Nanobody design against a Photorhabdus carrier domain

The target was a carrier domain-containing protein from Photorhabdus, possibly a single domain of it.

Target sequence: MKLFELLQSQITELTDIEPEDITLDTLLDDIHLVSLDFVSIQVALKREMGIQLNFDKFQRNETTTIGDFVNYVRELTK

Starting nanobody sequence: EVQLVESGGGLVQPGGSLTLSCAASGFRFGFPVMAWYRQAPGKKRELVAGVGINGDTLYMDSVKGRFTISRDNAKNSVYLQMNSLRAEDTAVYYCAAKVSRKPSDEYWGQGTLVTVSS

A model of the two together, with the target as the first chain:
């Protein structure tokens, strides 16, 4: 899946997590992204896929996964 | 050590313009992303605009069309051109940058005050 692969690539560049440890079930809290990491992801989504993300509208908590984020982004592209 | 130094803040009338500058030093490589954030009194800090190393930009909705972020990779600098300023733009503006290498490091400047007042 192109969206997940883009996210996997960005997370690997932004953190010390190995690509094989990143799955749809991975919790966002476990990947330790900081404020600018979300900016990097938003810029990458705009550049590679033409998606402009409003991250302020993405509600997340300690159980939110990468899969939940992927679903959120897919809903924006409908 | 990485240091970010903002400049260009000040007092400006509504409808006026300012250019904020942020120079990064203490690192030999370009930053993958640089951004401007702001914090108004009694409010949480919010993203204003971001720019990737290739020049791709991101803006919060309330500044889109009025603010322009740009970067000069040769100078490790990021700029925020602010036009059509409004009272609600009054805030301390912070420059932020992140190195491309792991582990993830985020750096912030000390802030520059922008006051929009008649």
């Amino acid at each position: 899946m192109k969206l997940f692969e883009l996210l996997q690539s960005q997370i690997t560049e932004l953190t010390d997590i190995e690509p094989e440890d990143i799955t749809l079930d991975t919790l966002l809290d476990d990947i330790h992204l900081v404020s600018l990491d979300f900016v990097s992801i938003q810029v990458a989504l705009k550049r590679e896929m033409g998606i402009q993300l409003n991250f302020d509208k993405f509600q997340r908590n300690e159980t939110t996964t990468i899969g939940d984020f992927v679903n959120y982004v897919r809903e924006l592209t409908k | 050590e990485v240091q970010l130094v903002e400049s260009g803040g000040g007092l400006v009338q509504p409808g006026g313009s300012l250019t904020l500058s942020c120079a990064a030093s203490g690192f030999r490589f370009g930053f993958p992303v640089m951004a401007w954030y702001r914090q108004a009194p009694g409010k949480k800090r919010e993203l204003v605009a971001g720019v990737g190393i290739n020049g791709d930009t991101l803006y919060m909705d309330s500044v889109k069309g009025r603010f322009t972020i740009s970067r000069d990779n040769a100078k490790n600098s990021v700029y925020l051109q602010m036009n059509s300023l409004r009272a609600e733009d009054t805030a301390v503006y912070y420059c932020a940058a992140k190195v491309s290498r792991k582990p993830s490091d985020e750096y912030w400047g000390q802030g520059t005050l922008v006051t929009v007042s008649s």

The site was largely helical, with hydrophobic Val34, Leu36 and Val39 alongside Asp37, Gln42 and Arg47. Numbering is sequential along each chain and follows no antibody scheme. All structures were computer models, and the binding effects were predicted from them rather than measured. Each variant was made from the current lead, initially the starting nanobody.

Variant 1. Following N54D and L58V in CDR2 and E106D in CDR3, the target was predicted to be bound about as well as by the current lead. Binder Asp54 gained a salt bridge with target Arg47, and Val58 touched target Val43 as well as Gln42. The shorter Asp106 lost contact with target Val34 and Ser35 and sat near the like-charged Asp37. Gains and losses may have cancelled, and nothing was kept.

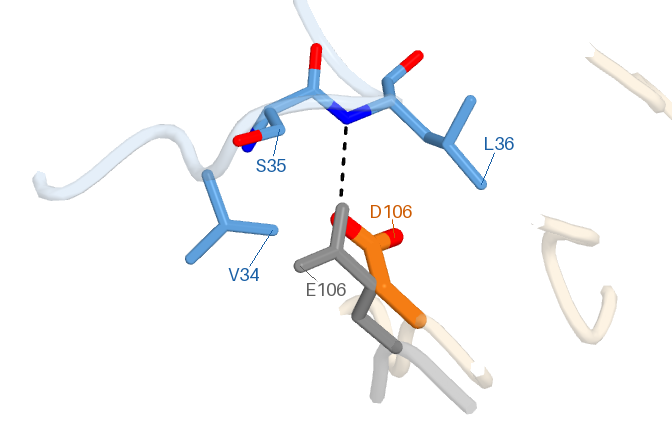
E106D beside target Val34, Ser35 and Leu36, with the old side chain gray, the new one orange and target residues blue. Dashes in these pictures mark polar contacts in a single prediction; a bond that most other predictions lack is treated as absent in the text.

Variant 2. The modelled interaction between the target and the K102N variant was essentially unaffected. In CDR3, Lys102 had only grazed target Asp16, and asparagine found no lasting contact, so there was apparently little to lose. Lysine stayed.

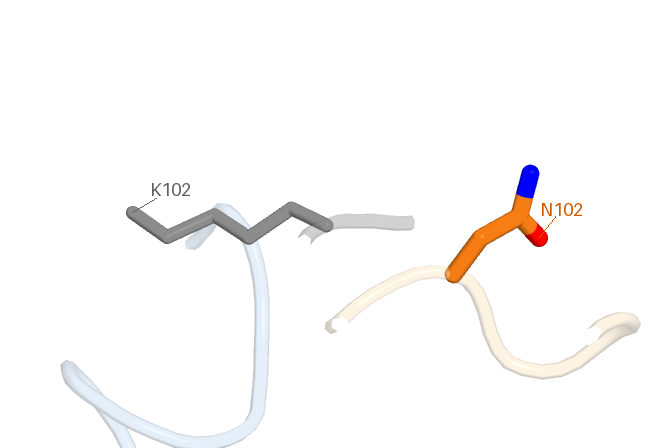
K102N, with the old binder overlaid on the new pose and no target residue close enough to draw.

Variant 3. The G50R, D56G and S100E substitutions greatly reduced predicted affinity and were discarded. No reliable pose emerged, so the reasons are inferred. Removing binder Asp56 sacrificed a salt bridge with target Arg47, arginine may have crowded target Val39, and glutamate may have repelled target Glu13.

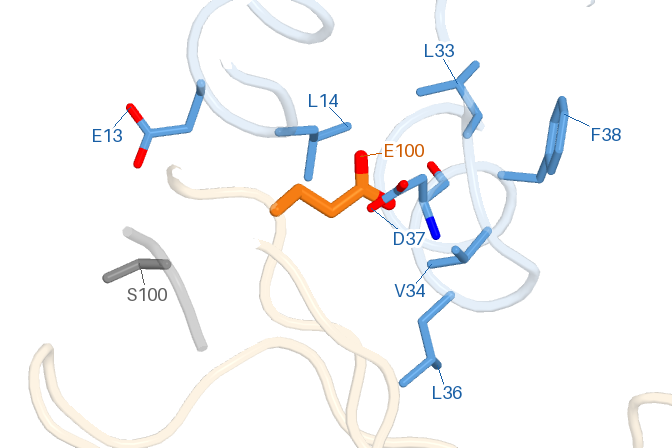
S100E overlaid on the earlier pose, with target residues including Glu13, Leu14 and Asp37.

Variant 4. Following A35L in CDR1, the target was expected to be bound far worse than by the current lead. Binder Ala35 had lightly touched target Leu36, and the variant could not be placed with confidence. Leucine probably needed more room than was available, and alanine stayed.

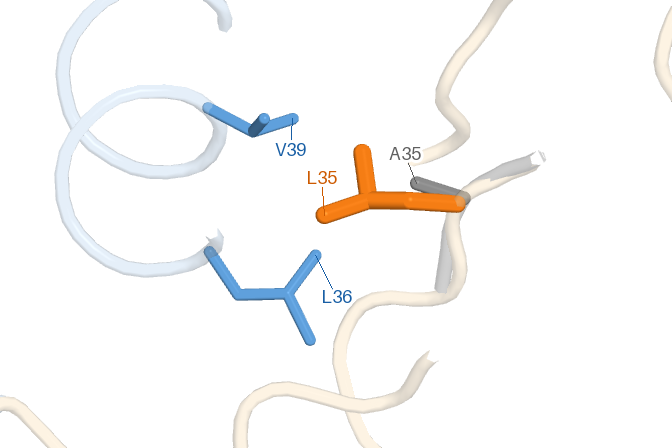
A35L overlaid on the earlier pose, beside target Leu36 and Val39.

Variant 5. The computed interaction between the target and the G50S variant suffered. Gly50 in CDR2 had just reached target Val39. The serine variant's pose was uncertain, but even a small polar side chain may fit poorly against that hydrophobic surface. Glycine was retained.

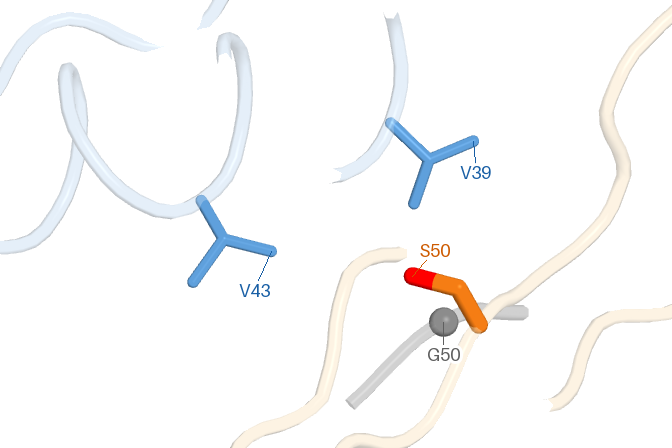
G50S beside target Val39 and Val43.

Variant 6. Together, D56V, A96Y and K98M were roughly neutral for predicted affinity. The binder lost its salt bridges with target Arg47 and Asp37 and took a different pose. Val56 lay against target Gln42, Tyr96 kept alanine's contact with target Leu36, and Met98 brushed target Leu14 and Ser40. Repacking may have offset the lost charge pairs, but the lead stood.

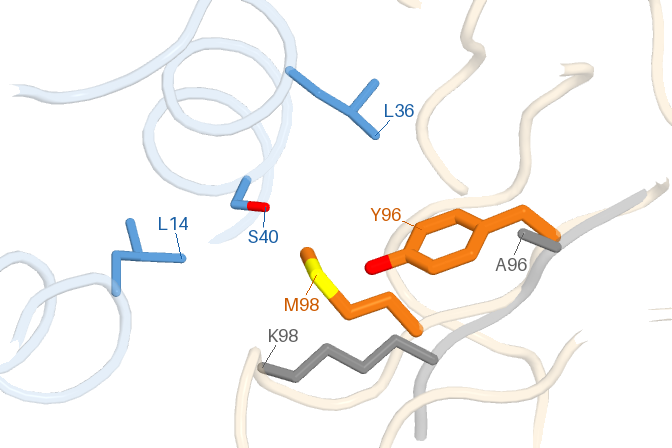
K98M and A96Y near target Leu14, Leu36 and Ser40, with the old binder overlaid on the new pose.

Variant 7. Following G30R, G52N and L58Y, the target was predicted to be bound far better than by the current lead. Binder Leu58 had rested only on target Gln42. Tyrosine also reached Val43, Gln52 and Leu53, hydrogen bonding to Gln52 and the Leu53 backbone. Binder Asn52 settled against target Val43, binder Asp61 gained a hydrogen bond to target Gln52, and Arg30 made no stable contact. Tyrosine's broad ring and polar tip offered the likeliest explanation, though this variant did not isolate it. All three substitutions were carried forward.

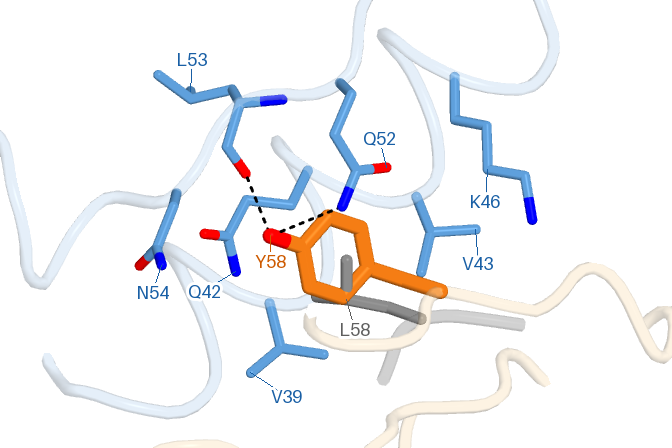
L58Y among target residues including Gln42, Val43, Gln52 and Leu53.

Variant 8. The modelled interaction with the D56T, A96L and R101S variant suffered badly, and it was dropped without a dependable pose. Binder Arg101 had lain against target Leu14 and hydrogen bonded to the backbone of Thr12, Glu13 and Thr15, a span serine could hardly cover. Since binder positions 56 and 96 had tolerated other changes in variant 6, losing arginine was a plausible but unproven cause.

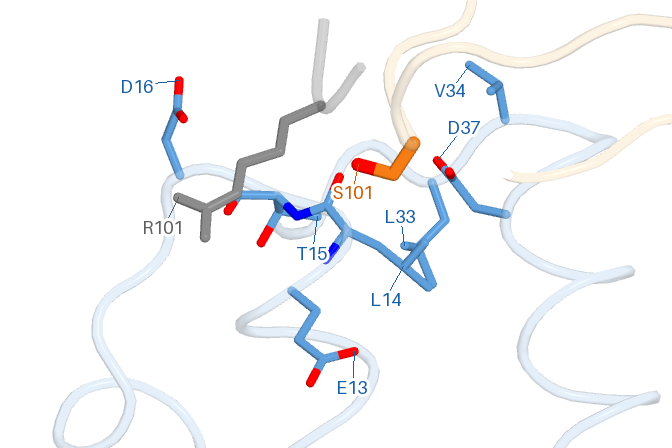
R101S overlaid on the earlier pose, with target residues including Glu13, Leu14 and Thr15.

Variant 9. The F29S substitution was about neutral with respect to predicted affinity. Neither side chain at this CDR1 position engaged the target steadily, although binder Arg101 lost its hydrogen bond to target Thr12. The lead was unchanged.

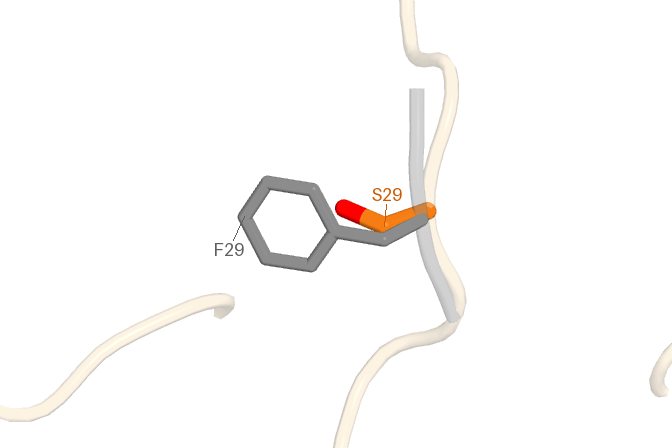
F29S, with no target residue close enough to draw.

Variant 10. Following P103S in CDR3, the target was expected to be bound better than by the current lead. Proline's contact with target Val34 disappeared, as did some other packing on Val34 and Val43, and serine had no steady partner. However, neighbouring binder Lys102 gained hydrogen bonds to the backbone of target Thr12 and Thr15. Removing the rigid proline may have let the loop resettle, and the substitution was kept.

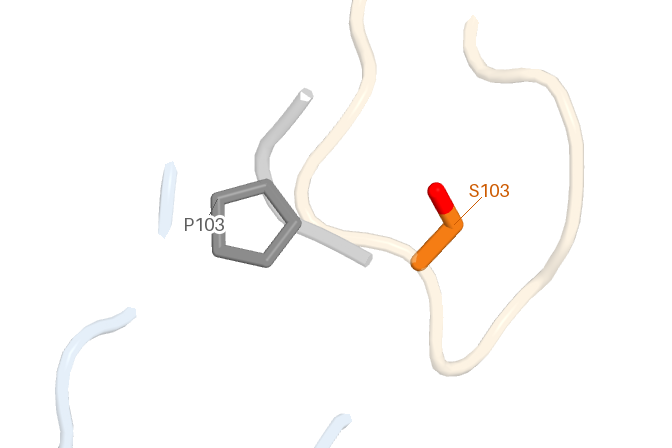
P103S, with the old binder overlaid on the new pose and no target residue close enough to draw.

Variant 11. The computed interaction between the target and the V33I variant was largely unaffected. In CDR1, isoleucine met target Leu36 and Val39 just as valine had, suggesting room for an extra methyl group. Added packing elsewhere on target Ser35 and Val43 brought no clear advantage, and valine stayed.

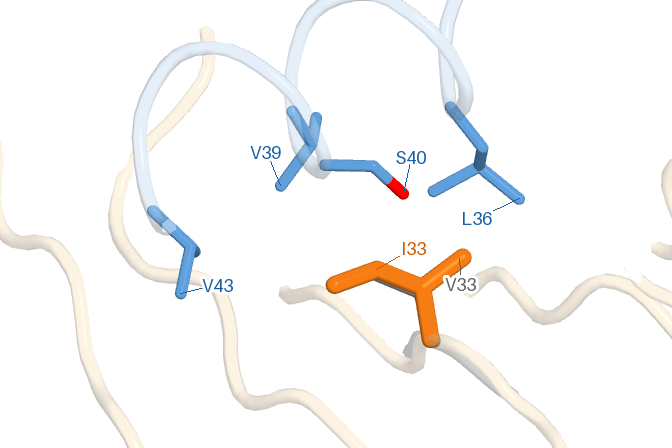
V33I beside target Leu36, Val39, Ser40 and Val43.

Variant 12. The F29S, P32D and S100G substitutions enhanced predicted affinity and entered the lead together. Binder Asp32 brushed target Ser40, where proline had made no stable contact, and framework Tyr37 gained packing against target Leu36. Positions 29 and 100 remained unengaged. These contacts explained little, though altered loop flexibility may have helped.

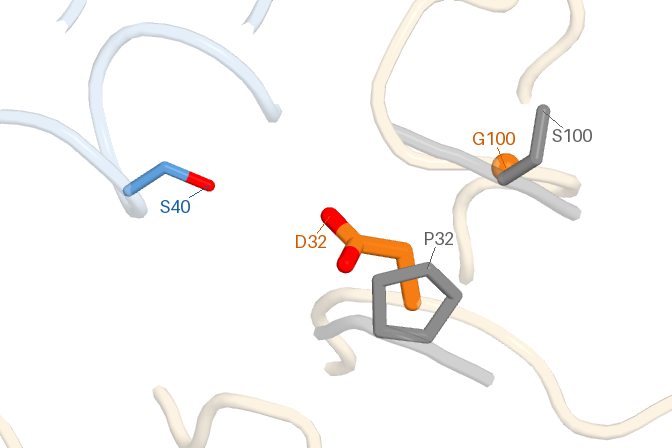
P32D and S100G, shown with target Ser40.

Variant 13. Following G50N, Y58K and K102P, the target was predicted to be bound far worse than by the current lead. No trustworthy pose emerged, and the set was rejected. Any of the three could have contributed: asparagine added bulk near target Val39, lysine removed the ring lying against target Gln52 and Leu53, and proline could not donate Lys102's hydrogen bonds to target Thr12 and Thr15.

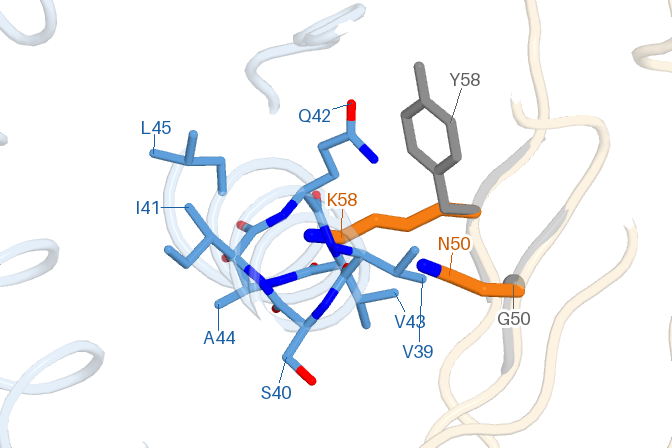
Y58K and G50N overlaid on the earlier pose, with target residues including Val39, Gln42 and Val43.

Variant 14. The modelled interaction between the target and the Y58I variant suffered. Isoleucine packed along target Val39, Gln42, Val43 and Lys46 but gave up tyrosine's packing and hydrogen bonds at Gln52 and Leu53. Binder Asp61 also lost its bond to target Gln52. Hydrophobic contact alone apparently could not replace these interactions, so tyrosine stayed.

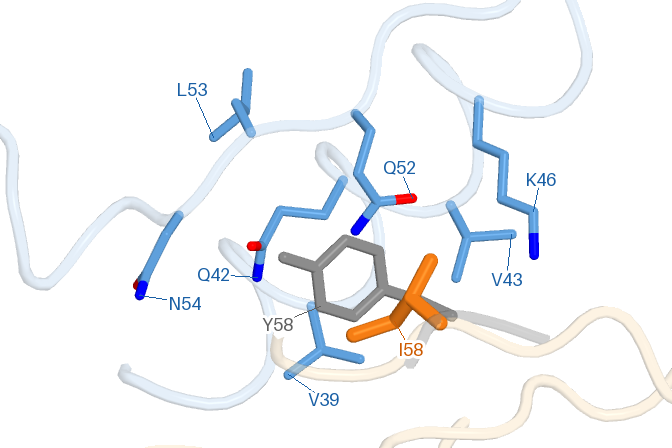
Y58I among target residues including Val39, Gln42, Lys46 and Gln52.

Variant 15. The S104N substitution was essentially neutral for predicted affinity and was not adopted. In CDR3, asparagine rested on target Val34, which serine had only skimmed. A polar amide probably gained little against that hydrophobic side chain.

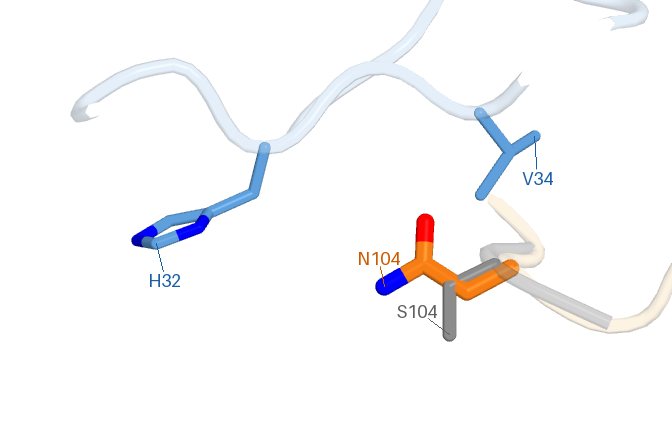
S104N beside target His32 and Val34.

Variant 16. Following D32P, N54D and Y58V, the target was expected to be bound far worse than by the current lead. Binder Asp54 again paired with target Arg47, but Pro32 lost the light touch on target Ser40, and Val58 reached only target Gln42 and Val43. Target Asp56 lost its hydrogen bond with binder Leu47 and lay near the like-charged binder Glu46. Valine had been tolerated in place of leucine in variant 1, but tyrosine probably had more to lose. None of these substitutions was kept.

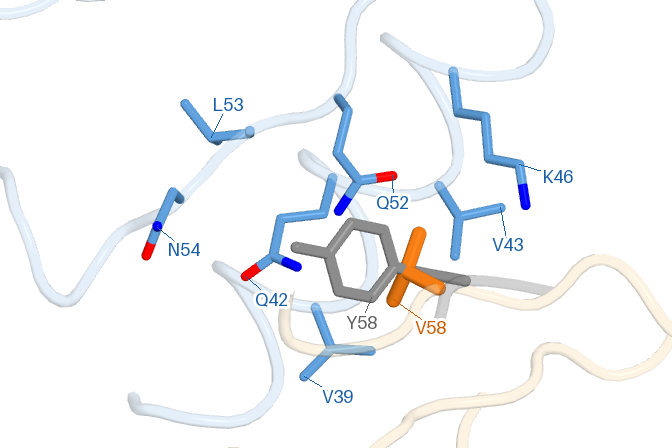
Y58V among target residues including Gln42, Val43, Gln52 and Leu53.

The best design overall was variant 12, carrying F29S, G30R, P32D, G52N, L58Y, S100G and P103S. It was predicted to bind far better than the starting nanobody, and its interface was modelled with confidence.

Final sequence: EVQLVESGGGLVQPGGSLTLSCAASGFRSRFDVMAWYRQAPGKKRELVAGVNINGDTYYMDSVKGRFTISRDNAKNSVYLQMNSLRAEDTAVYYCAAKVGRKSSDEYWGQGTLVTVSS

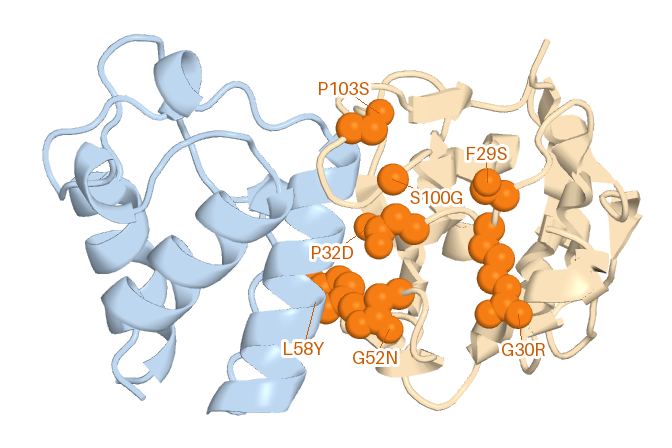
The whole final complex, with the target pale blue, the binder pale orange and side chains that differ from the start as orange spheres.

The predictions favored a hydrophobic centre, with binder Val33, Ala35, Tyr37, Leu47 and Ala96 covering target Leu36 and Val39. Beside it, they favored tyrosine at binder position 58, combining packing with hydrogen bonds to target Gln52 and Leu53. Binder Tyr59, Asp61 and Lys64 also bonded to Gln52.

Around that centre, the favored design paired opposite charges: binder Asp56 with target Arg47, Lys98 with target Asp37, and Arg101 with target Glu13, although none was tested alone. Binder Lys102 and Glu106 hydrogen bonded to the target backbone, and serine was preferred to proline at binder position 103. The predictions argued against enlarging binder Ala35 or Gly50, against replacing Tyr58 with an aliphatic side chain and, less certainly, against shortening Arg101.